User: The target is a HEAT repeat domain-containing protein from Cyclobacteriaceae, and the binder is a nanobody; each chain is numbered sequentially from its first residue.
Target sequence: ALGKMKDPAMLDNFRRIYEADESYLVKAQALIAIGENGNQSQLRFLTEASKVRSPRNTLKIAAERAMELIRNPNP
Starting nanobody, the first baseline: QVQLVESGGGLVQAGGSLRLSCAASGFTFSENFMYWYRQAPGKEREWVAAIDTDGDFTEYADSVKGRFTISRDNAKNTVYLQMNSLKPEDTAVYYCYVLLNLSYWGQGTQVTVSA

Predicted starting complex, target first:
């Protein structure tokens, strides 16, 4: 079976969840999911998300983790 | 194969309390954030509470702060919502939620608060 599937509709859905939800934890999970399923095309979006003020730097931490996942994909 | 099964809903008078449970399976529960949402008749589904992997960070909608407490037991793969000082406006179907590769919702449990 194939490993990770990079479905554009999946990435659009994660982004929609990030932009619409009130919960910072939901937003953070969506950012991490973008990192796990995305590619370098999402780095600009993730950089902007890392600048958004959030409790306990929740969004910054998630966005930076997501960018690391994209830059250093593990087998 | 992901399953979320809510329980604990019911009819209660205003000022009363209920405790909701959500039993989870089919994913690594202890590594995922968990959430409660609710949907009242004629309204859009709204976020209620969130909890991180070990419970150190909890988050609540303004309408429930101070009355509701989210908690989790990672040994039992269960997330809870303790609802105190219930009001008629808390009447809704309450849903357990997790975001993995997709959004996964439980079937919901009805909470009805009578005046």
């Amino acid at each position: 079976a194939l490993g990770k599937m990079k479905d554009p509709a999946m990435l659009d859905n994660f982004r929609r969840i990030y932009e619409a939800d009130e919960s910072y934890l939901v937003k953070a999970q969506a950012l991490i999911a973008i990192g796990e399923n995305g590619n370098q095309s999402q780095l600009r979006f993730l950089t902007e998300a890392s600048k958004v003020r959030s409790p306990r730097n929740t969004l910054k931490i998630a966005a930076e983790r997501a960018m690391e996942l994209i830059r250093n994909p593990n087998p | 194969q992901v399953q979320l099964v809510e329980s604990g809903g019911g009819l209660v008078q205003a000022g009363g309390s209920l405790r909701l449970s959500c039993a989870a399976s089919g994913f690594t529960f202890s590594e995922n954030f968990m959430y409660w949402y609710r949907q009242a008749p004629g309204k859009e589904r709204e976020w209620v509470a969130a909890i991180d992997t070990d419970g150190d960070f909890t988050e609540y909608a303004d309408s429930v702060k101070g009355r509701f407490t989210i908690s989790r037991d990672n040994a039992k793969n269960t997330v809870y919502l303790q609802m105190n000082s219930l009001k008629p406006e808390d009447t809704a179907v309450y849903y357990c939620y997790v975001l993995l590769n997709l959004s996964y919702w439980g079937q919901g449990t009805q909470v009805t608060v009578s005046a």
All structures here are computed models, and each variant's effect on binding was judged in silico from a model's confidence in the interface, not measured. The first variant is F57P + L99I. What do those two residues do beforehand, and how does the change fare?

Expert: Phe57, in CDR2, packs on the target's Leu25, Pro55 and Arg56. Leu99, in CDR3, packs on Phe14, Ile17, Gln29 and Ala30. With both substitutions, the variant is far less likely to bind, by the model. No reliable pose emerges, so there are no new contacts to read. Proline lacks phenylalanine's aromatic ring, which may matter, but the pair can't be separated. The baseline stays as it was.

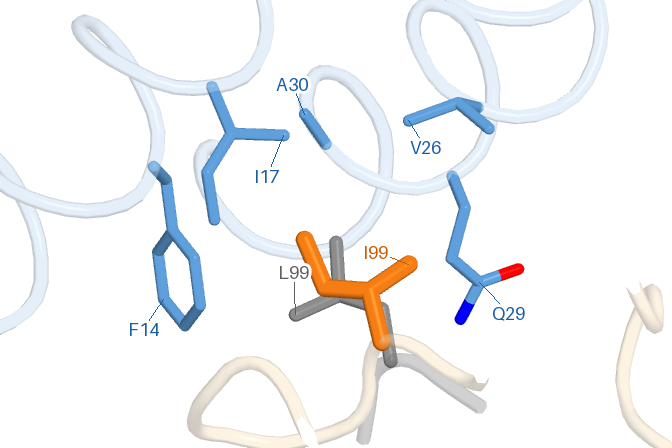
L99I in close-up, with the old side chain in gray, the new one in orange and the target's Phe14, Ile17, Val26, Gln29 and Ala30 in blue. Throughout, dashed lines are the polar contacts of just the one model drawn; the text goes by what most predictions agree on, which may be fewer bonds.

User: Next is E59H, also in CDR2. What does the glutamate touch?

Expert: Glu59 hydrogen-bonds to Ser23 of the target and, through its side chain, to the backbone of Tyr24 and Leu25. It also packs on Ser23 and Tyr24. The predicted effect of histidine here is strongly negative, and the model can't place the variant with confidence. A likely reason is that histidine lacks glutamate's negative charge and can't replace its hydrogen bonds in the same way. Glu59 stays.

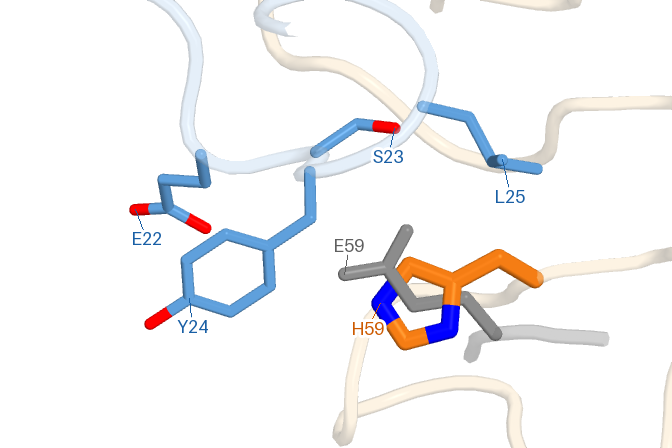
E59H beside the target's Glu22, Ser23, Tyr24 and Leu25.

User: What about L99F by itself? It swaps one greasy side chain for another.

Expert: The leucine sits among Phe14, Ile17, Gln29 and Ala30, on the target's helices. Phenylalanine is predicted to be harmful there, though the drop is smaller than for the previous two variants. Again the modelled pose is unreliable. Since both residues are hydrophobic, the larger, aromatic side chain may simply fit less well. The baseline is unchanged.

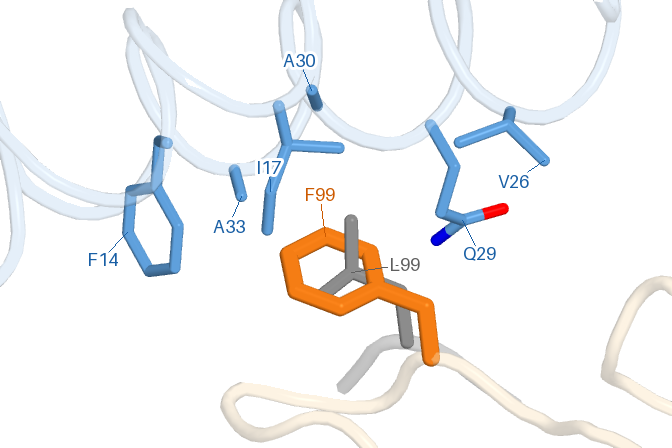
L99F beside the target's Phe14, Ile17, Val26, Gln29, Ala30 and Ala33.

User: Now I51W + L99Q. Does Ile51 contact the target at all?

Expert: Only marginally: Ile51, in CDR2, grazes Leu25, while Leu99 has the hydrophobic contacts already described. The double variant is predicted to bind much more weakly, with no trustworthy pose. Glutamine's polarity is a plausible problem in Leu99's greasy surroundings, but the bulky tryptophan could be at fault too. Neither substitution is kept.

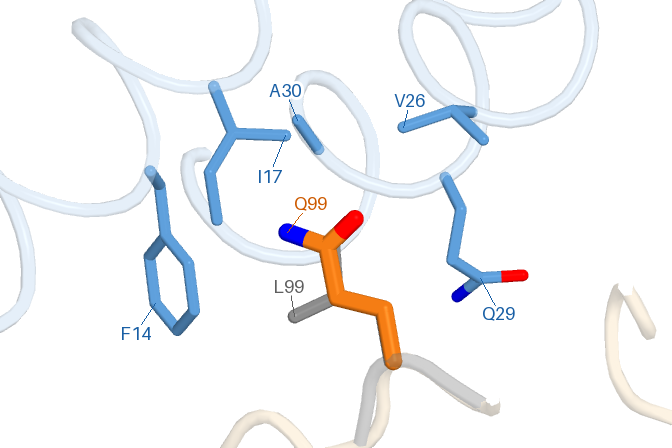
L99Q laid onto the earlier design's pose, near the target's Phe14, Ile17, Val26, Gln29 and Ala30.

User: F57W + N101D keeps an aromatic residue at 57. What is at stake at 101?

Expert: Rather little contact: Asn101, in CDR3, lightly touches Met10 and Phe14, whereas Phe57 packs on Leu25, Pro55 and Arg56. By the model, this pair is less likely to bind than the baseline, and its pose is too uncertain to interpret. Aspartate puts a negative charge near two hydrophobic target residues, one possible cause; tryptophan's extra size is another. Both changes are dropped.

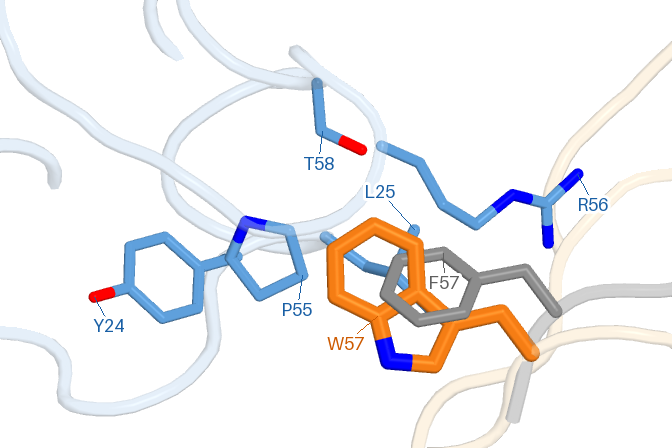
F57W beside the target's Tyr24, Leu25, Pro55, Arg56 and Thr58.

User: Consider Y35V in CDR1. What would the tyrosine give up?

Expert: Its side chain hydrogen-bonds to the backbone of Leu25, and it packs on Leu25 and Val26. Even so, Y35V is predicted to bind much more tightly. Val35 makes fewer contacts, packing only on Val26. The inference is that a smaller side chain suits this spot well enough to outweigh the lost hydrogen bond. Y35V is carried forward into the new baseline.

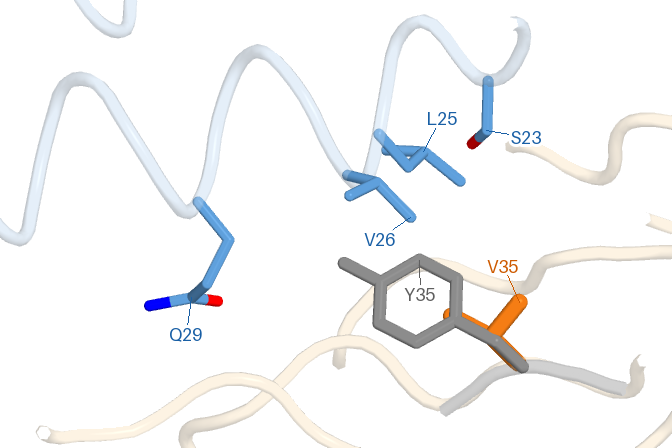
Y35V beside the target's Ser23, Leu25, Val26 and Gln29.

User: On that baseline, try A50S + L100P. Where do these two sit?

Expert: Ala50 is in CDR2 and packs on Leu25; Leu100 is in CDR3 and only brushes Phe14 and Ala33. The predicted effect of the pair is negative. Ser50 keeps its packing on Leu25 and even gains a hydrogen bond to Ser23, while Pro100 now lightly meets Gln29 instead. Proline's rigidity may disturb the CDR3 loop, though the pair doesn't show which change is responsible. The baseline holds.

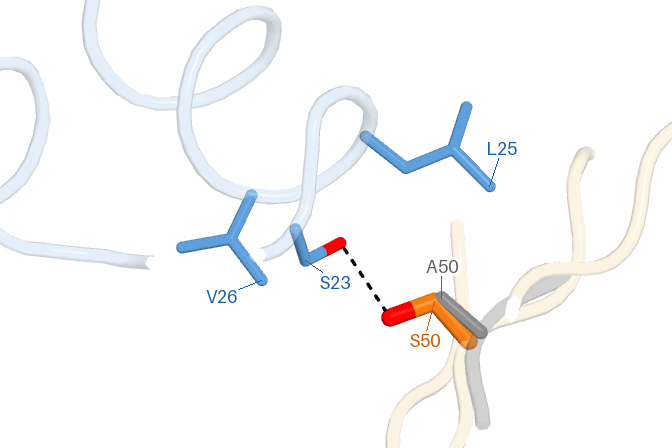
A50S beside the target's Ser23, Leu25 and Val26.

User: And F33Q + D56W?

Expert: Phe33, in CDR1, packs on Leu25, Ala28 and Gln29. Asp56, in CDR2, uses its backbone to hydrogen-bond with the target's Arg56. Together the substitutions are predicted to be harmful. Gln33 hydrogen-bonds to the backbone of Leu25 but packs on that residue alone, and Trp56 is left with a faint touch on Arg56. Lost hydrophobic packing at 33 may contribute, as may the change at 56. Neither is adopted.

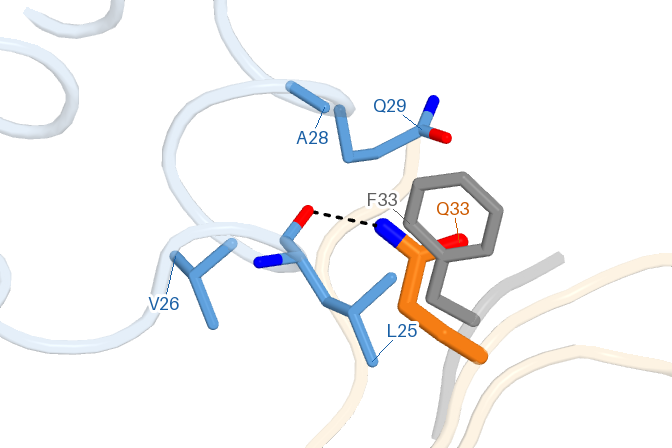
F33Q beside the target's Leu25, Val26, Ala28 and Gln29.

User: D52Q is a single change in CDR2. What does Asp52 contact?

Expert: It packs on Leu25. The glutamine variant is less likely to bind, by the model, yet Gln52 packs on Leu25 as well. The listed contacts therefore don't explain the drop. Asp52 remains in the baseline.

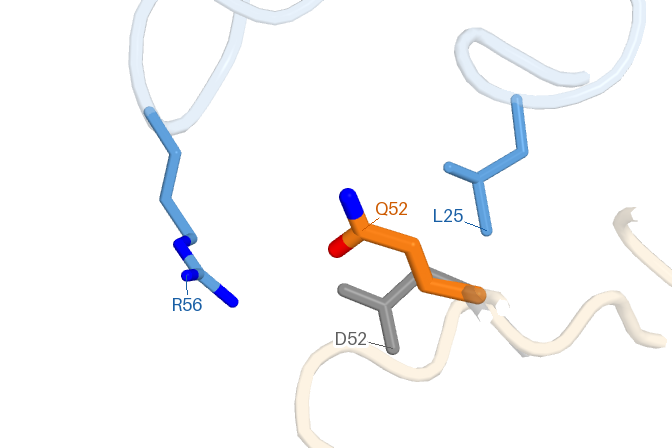
D52Q beside the target's Leu25 and Arg56.

User: Would F33L, which stays hydrophobic, be a gentler test of position 33?

Expert: It does isolate that position. Phe33 packs on Leu25, Ala28 and Gln29, and replacing it with leucine is predicted to weaken binding. Leu33 still packs on Leu25 and Gln29 but loses Ala28. The smaller, non-aromatic side chain probably covers less of the target's surface. Phe33 is retained.

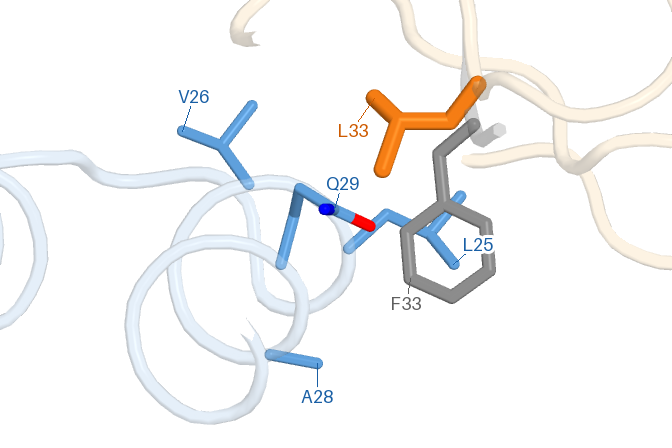
F33L beside the target's Leu25, Val26, Ala28 and Gln29.

User: Next, I51V + L102E. Does either residue matter much to the interface?

Expert: Not by direct contact: Ile51 skims Leu25, and Leu102, in CDR3, has no steady target contact. Still, the predicted effect is positive. Val51 touches Leu25 as lightly as before, and Glu102 just reaches Phe14. Such small changes in contact don't account for the gain, and the two substitutions can't be credited separately. Both join Y35V in the new baseline.

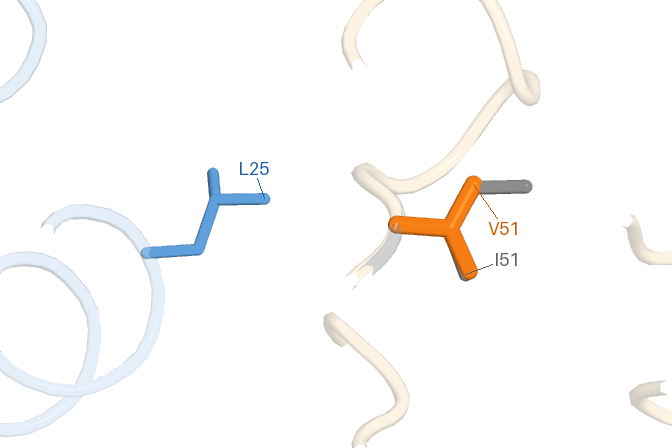
I51V beside the target's Leu25.

User: With the baseline changed, what happens if D52Q is tried again?

Expert: Asp52 still packs on Leu25 beforehand. The substitution is once more predicted to be harmful, and Gln52 once more keeps the Leu25 contact. The result repeats in a new background, but the contacts still offer no explanation. Aspartate stays.

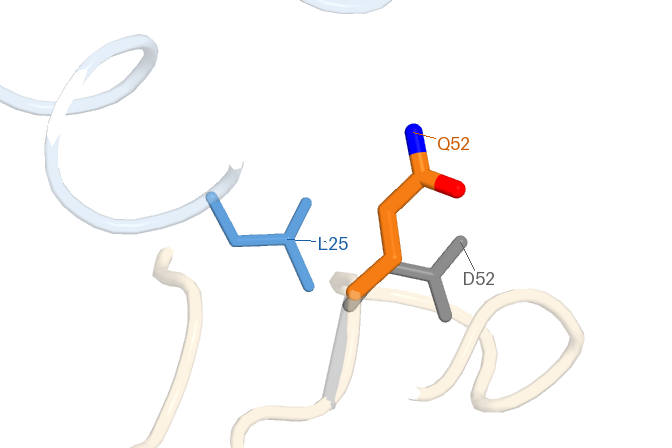
D52Q on the updated baseline, beside the target's Leu25.

User: What if the side chain at 52 is removed altogether, with D52G?

Expert: That takes away the packing on Leu25, and the variant is predicted to bind far more weakly. Gly52 hardly meets Leu25. Elsewhere, Glu59 gains packing on Leu25, but Phe33 loses a hydrogen bond from its backbone to Gln29. Glycine's missing side chain and added flexibility may both unsettle this part of the interface. The baseline is kept.

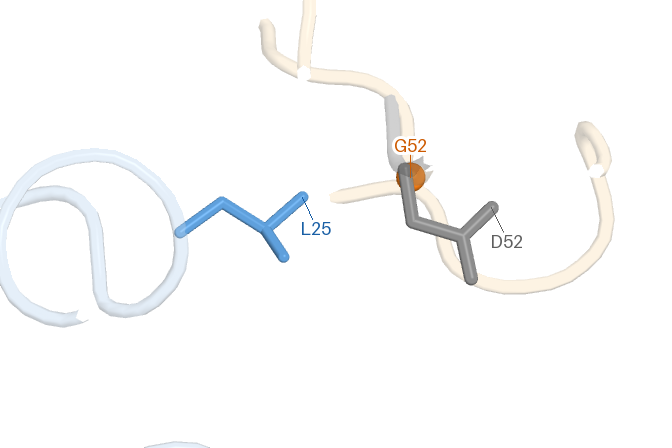
D52G beside the target's Leu25.

User: Back to position 35, with V35A. What does the valine do now?

Expert: Val35 packs on Val26 of the target. Trimming it to alanine makes the design more likely to bind, by the model, even though Ala35 scarcely reaches Val26. Going from tyrosine to valine to alanine, each smaller residue is predicted to do better, which suggests that bulk is unwelcome here. Ala35 enters the baseline, alongside Val51 and Glu102.

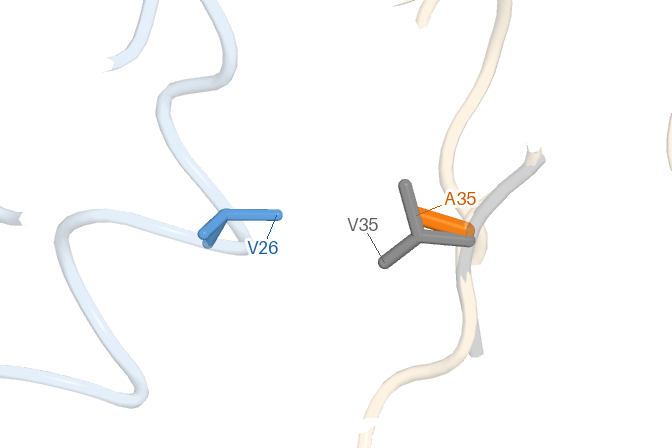
V35A beside the target's Val26.

User: L99G + N101Y removes one CDR3 side chain and enlarges another. Could the tyrosine compensate?

Expert: Leu99 starts with its packing on Phe14, Ile17, Gln29 and Ala30, and Asn101 with slight contact to Met10 and Phe14. The pair is predicted to be severely harmful. Tyr101 does pack on Leu2, Met5 and Met10, but Gly99 retains only a weak touch on Gln29. The new contacts apparently don't make up for the lost hydrophobic packing, though the two effects aren't isolated. The baseline stands.

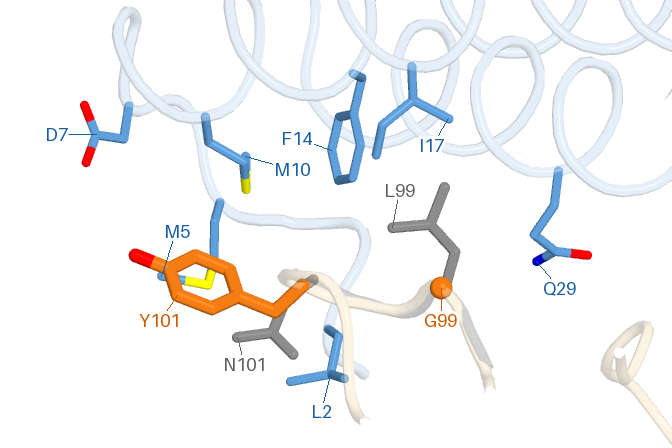
L99G + N101Y beside the target's Leu2, Met5, Asp7, Met10, Phe14, Ile17 and Gln29.

User: How about Y97N, also in CDR3?

Expert: Tyr97 packs on Val26. With asparagine, the design is predicted to bind more weakly, and residue 97 no longer has a steady contact with the target. A small polar side chain is a poor substitute for an aromatic one beside a hydrophobic valine, which probably explains the loss. Tyr97 stays.

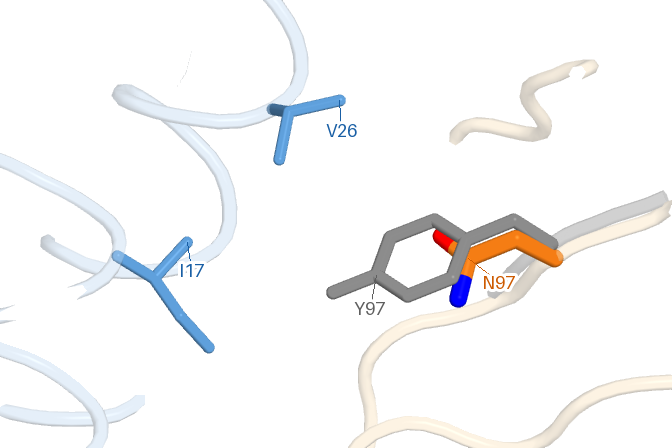
Y97N beside the target's Ile17 and Val26.

User: And A50V, which makes a small hydrophobic residue slightly larger?

Expert: Ala50 packs on Leu25. The predicted effect of valine is strongly negative, and the model gives no dependable pose. Position 50 may have little room for extra bulk, although without a reliable pose that remains an inference. Alanine is retained.

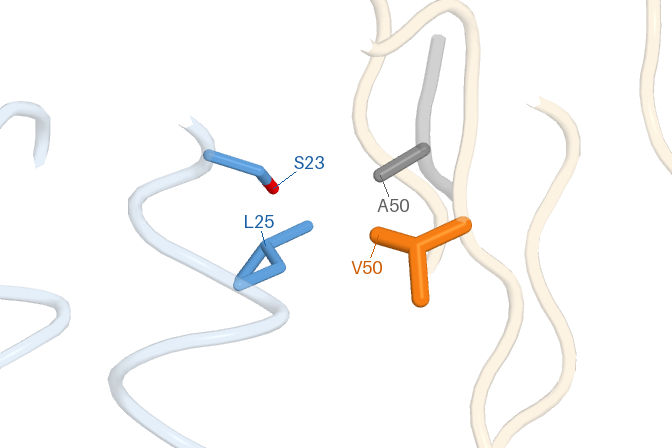
A50V beside the target's Ser23 and Leu25.

User: Which design comes out on top, then, and what does this target want from a binder?

Expert: The best design carries Y35A, I51V and L102E, and is predicted to bind far more tightly than the start, with a confident modelled interface.
Final nanobody: QVQLVESGGGLVQAGGSLRLSCAASGFTFSENFMAWYRQAPGKEREWVAAVDTDGDFTEYADSVKGRFTISRDNAKNTVYLQMNSLKPEDTAVYYCYVLLNESYWGQGTQVTVSA

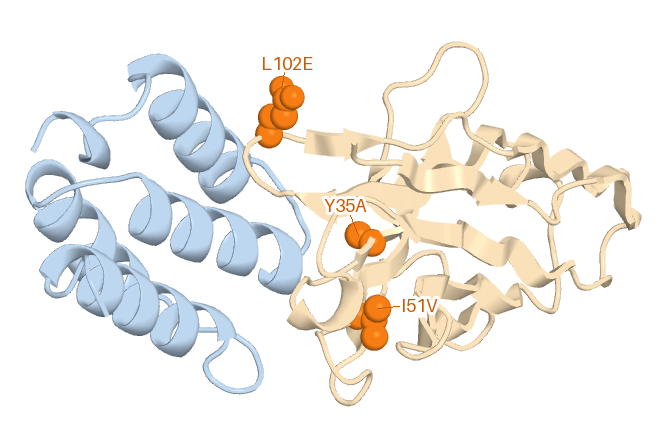
The whole final complex, with the target in pale blue, the binder in pale orange and the side chains that differ from the start as orange spheres.

The predictions favor a hydrophobic core around the target's Leu25 and the neighboring helices. At 99, keep leucine: phenylalanine alone is worse, and isoleucine, glutamine and glycine all appear in losing pairs. At 33, keep phenylalanine, since leucine covers less and is predicted to be weaker. Tyr97 should stay aromatic rather than become asparagine. Phe57 packs on Leu25, Pro55, Arg56 and Thr58 in the final model; proline and tryptophan both fared badly there, but only alongside other changes.

Small residues are favored at two positions. Alanine is the best residue tried at 35, despite its few contacts, and at 50 it is clearly preferred to valine. Serine at 50 was tested only with L100P, so its own effect is unknown.

Polar and charged groups matter at the edge. Glu59 reaches Ser23 and the backbone of Tyr24 and Leu25, and histidine is a poor replacement. Asp52 is preferred to glutamine and glycine, for reasons the contacts only partly reveal. Val51 and Glu102 helped as a pair, so neither is a proven gain by itself.

What to avoid, then, is bulk at 35 or 50, loss of the hydrophobic side chains at 33, 97 or 99, and the assumption that more contacts mean better binding: the change from tyrosine to alanine at 35 gave up contacts and was still predicted to help.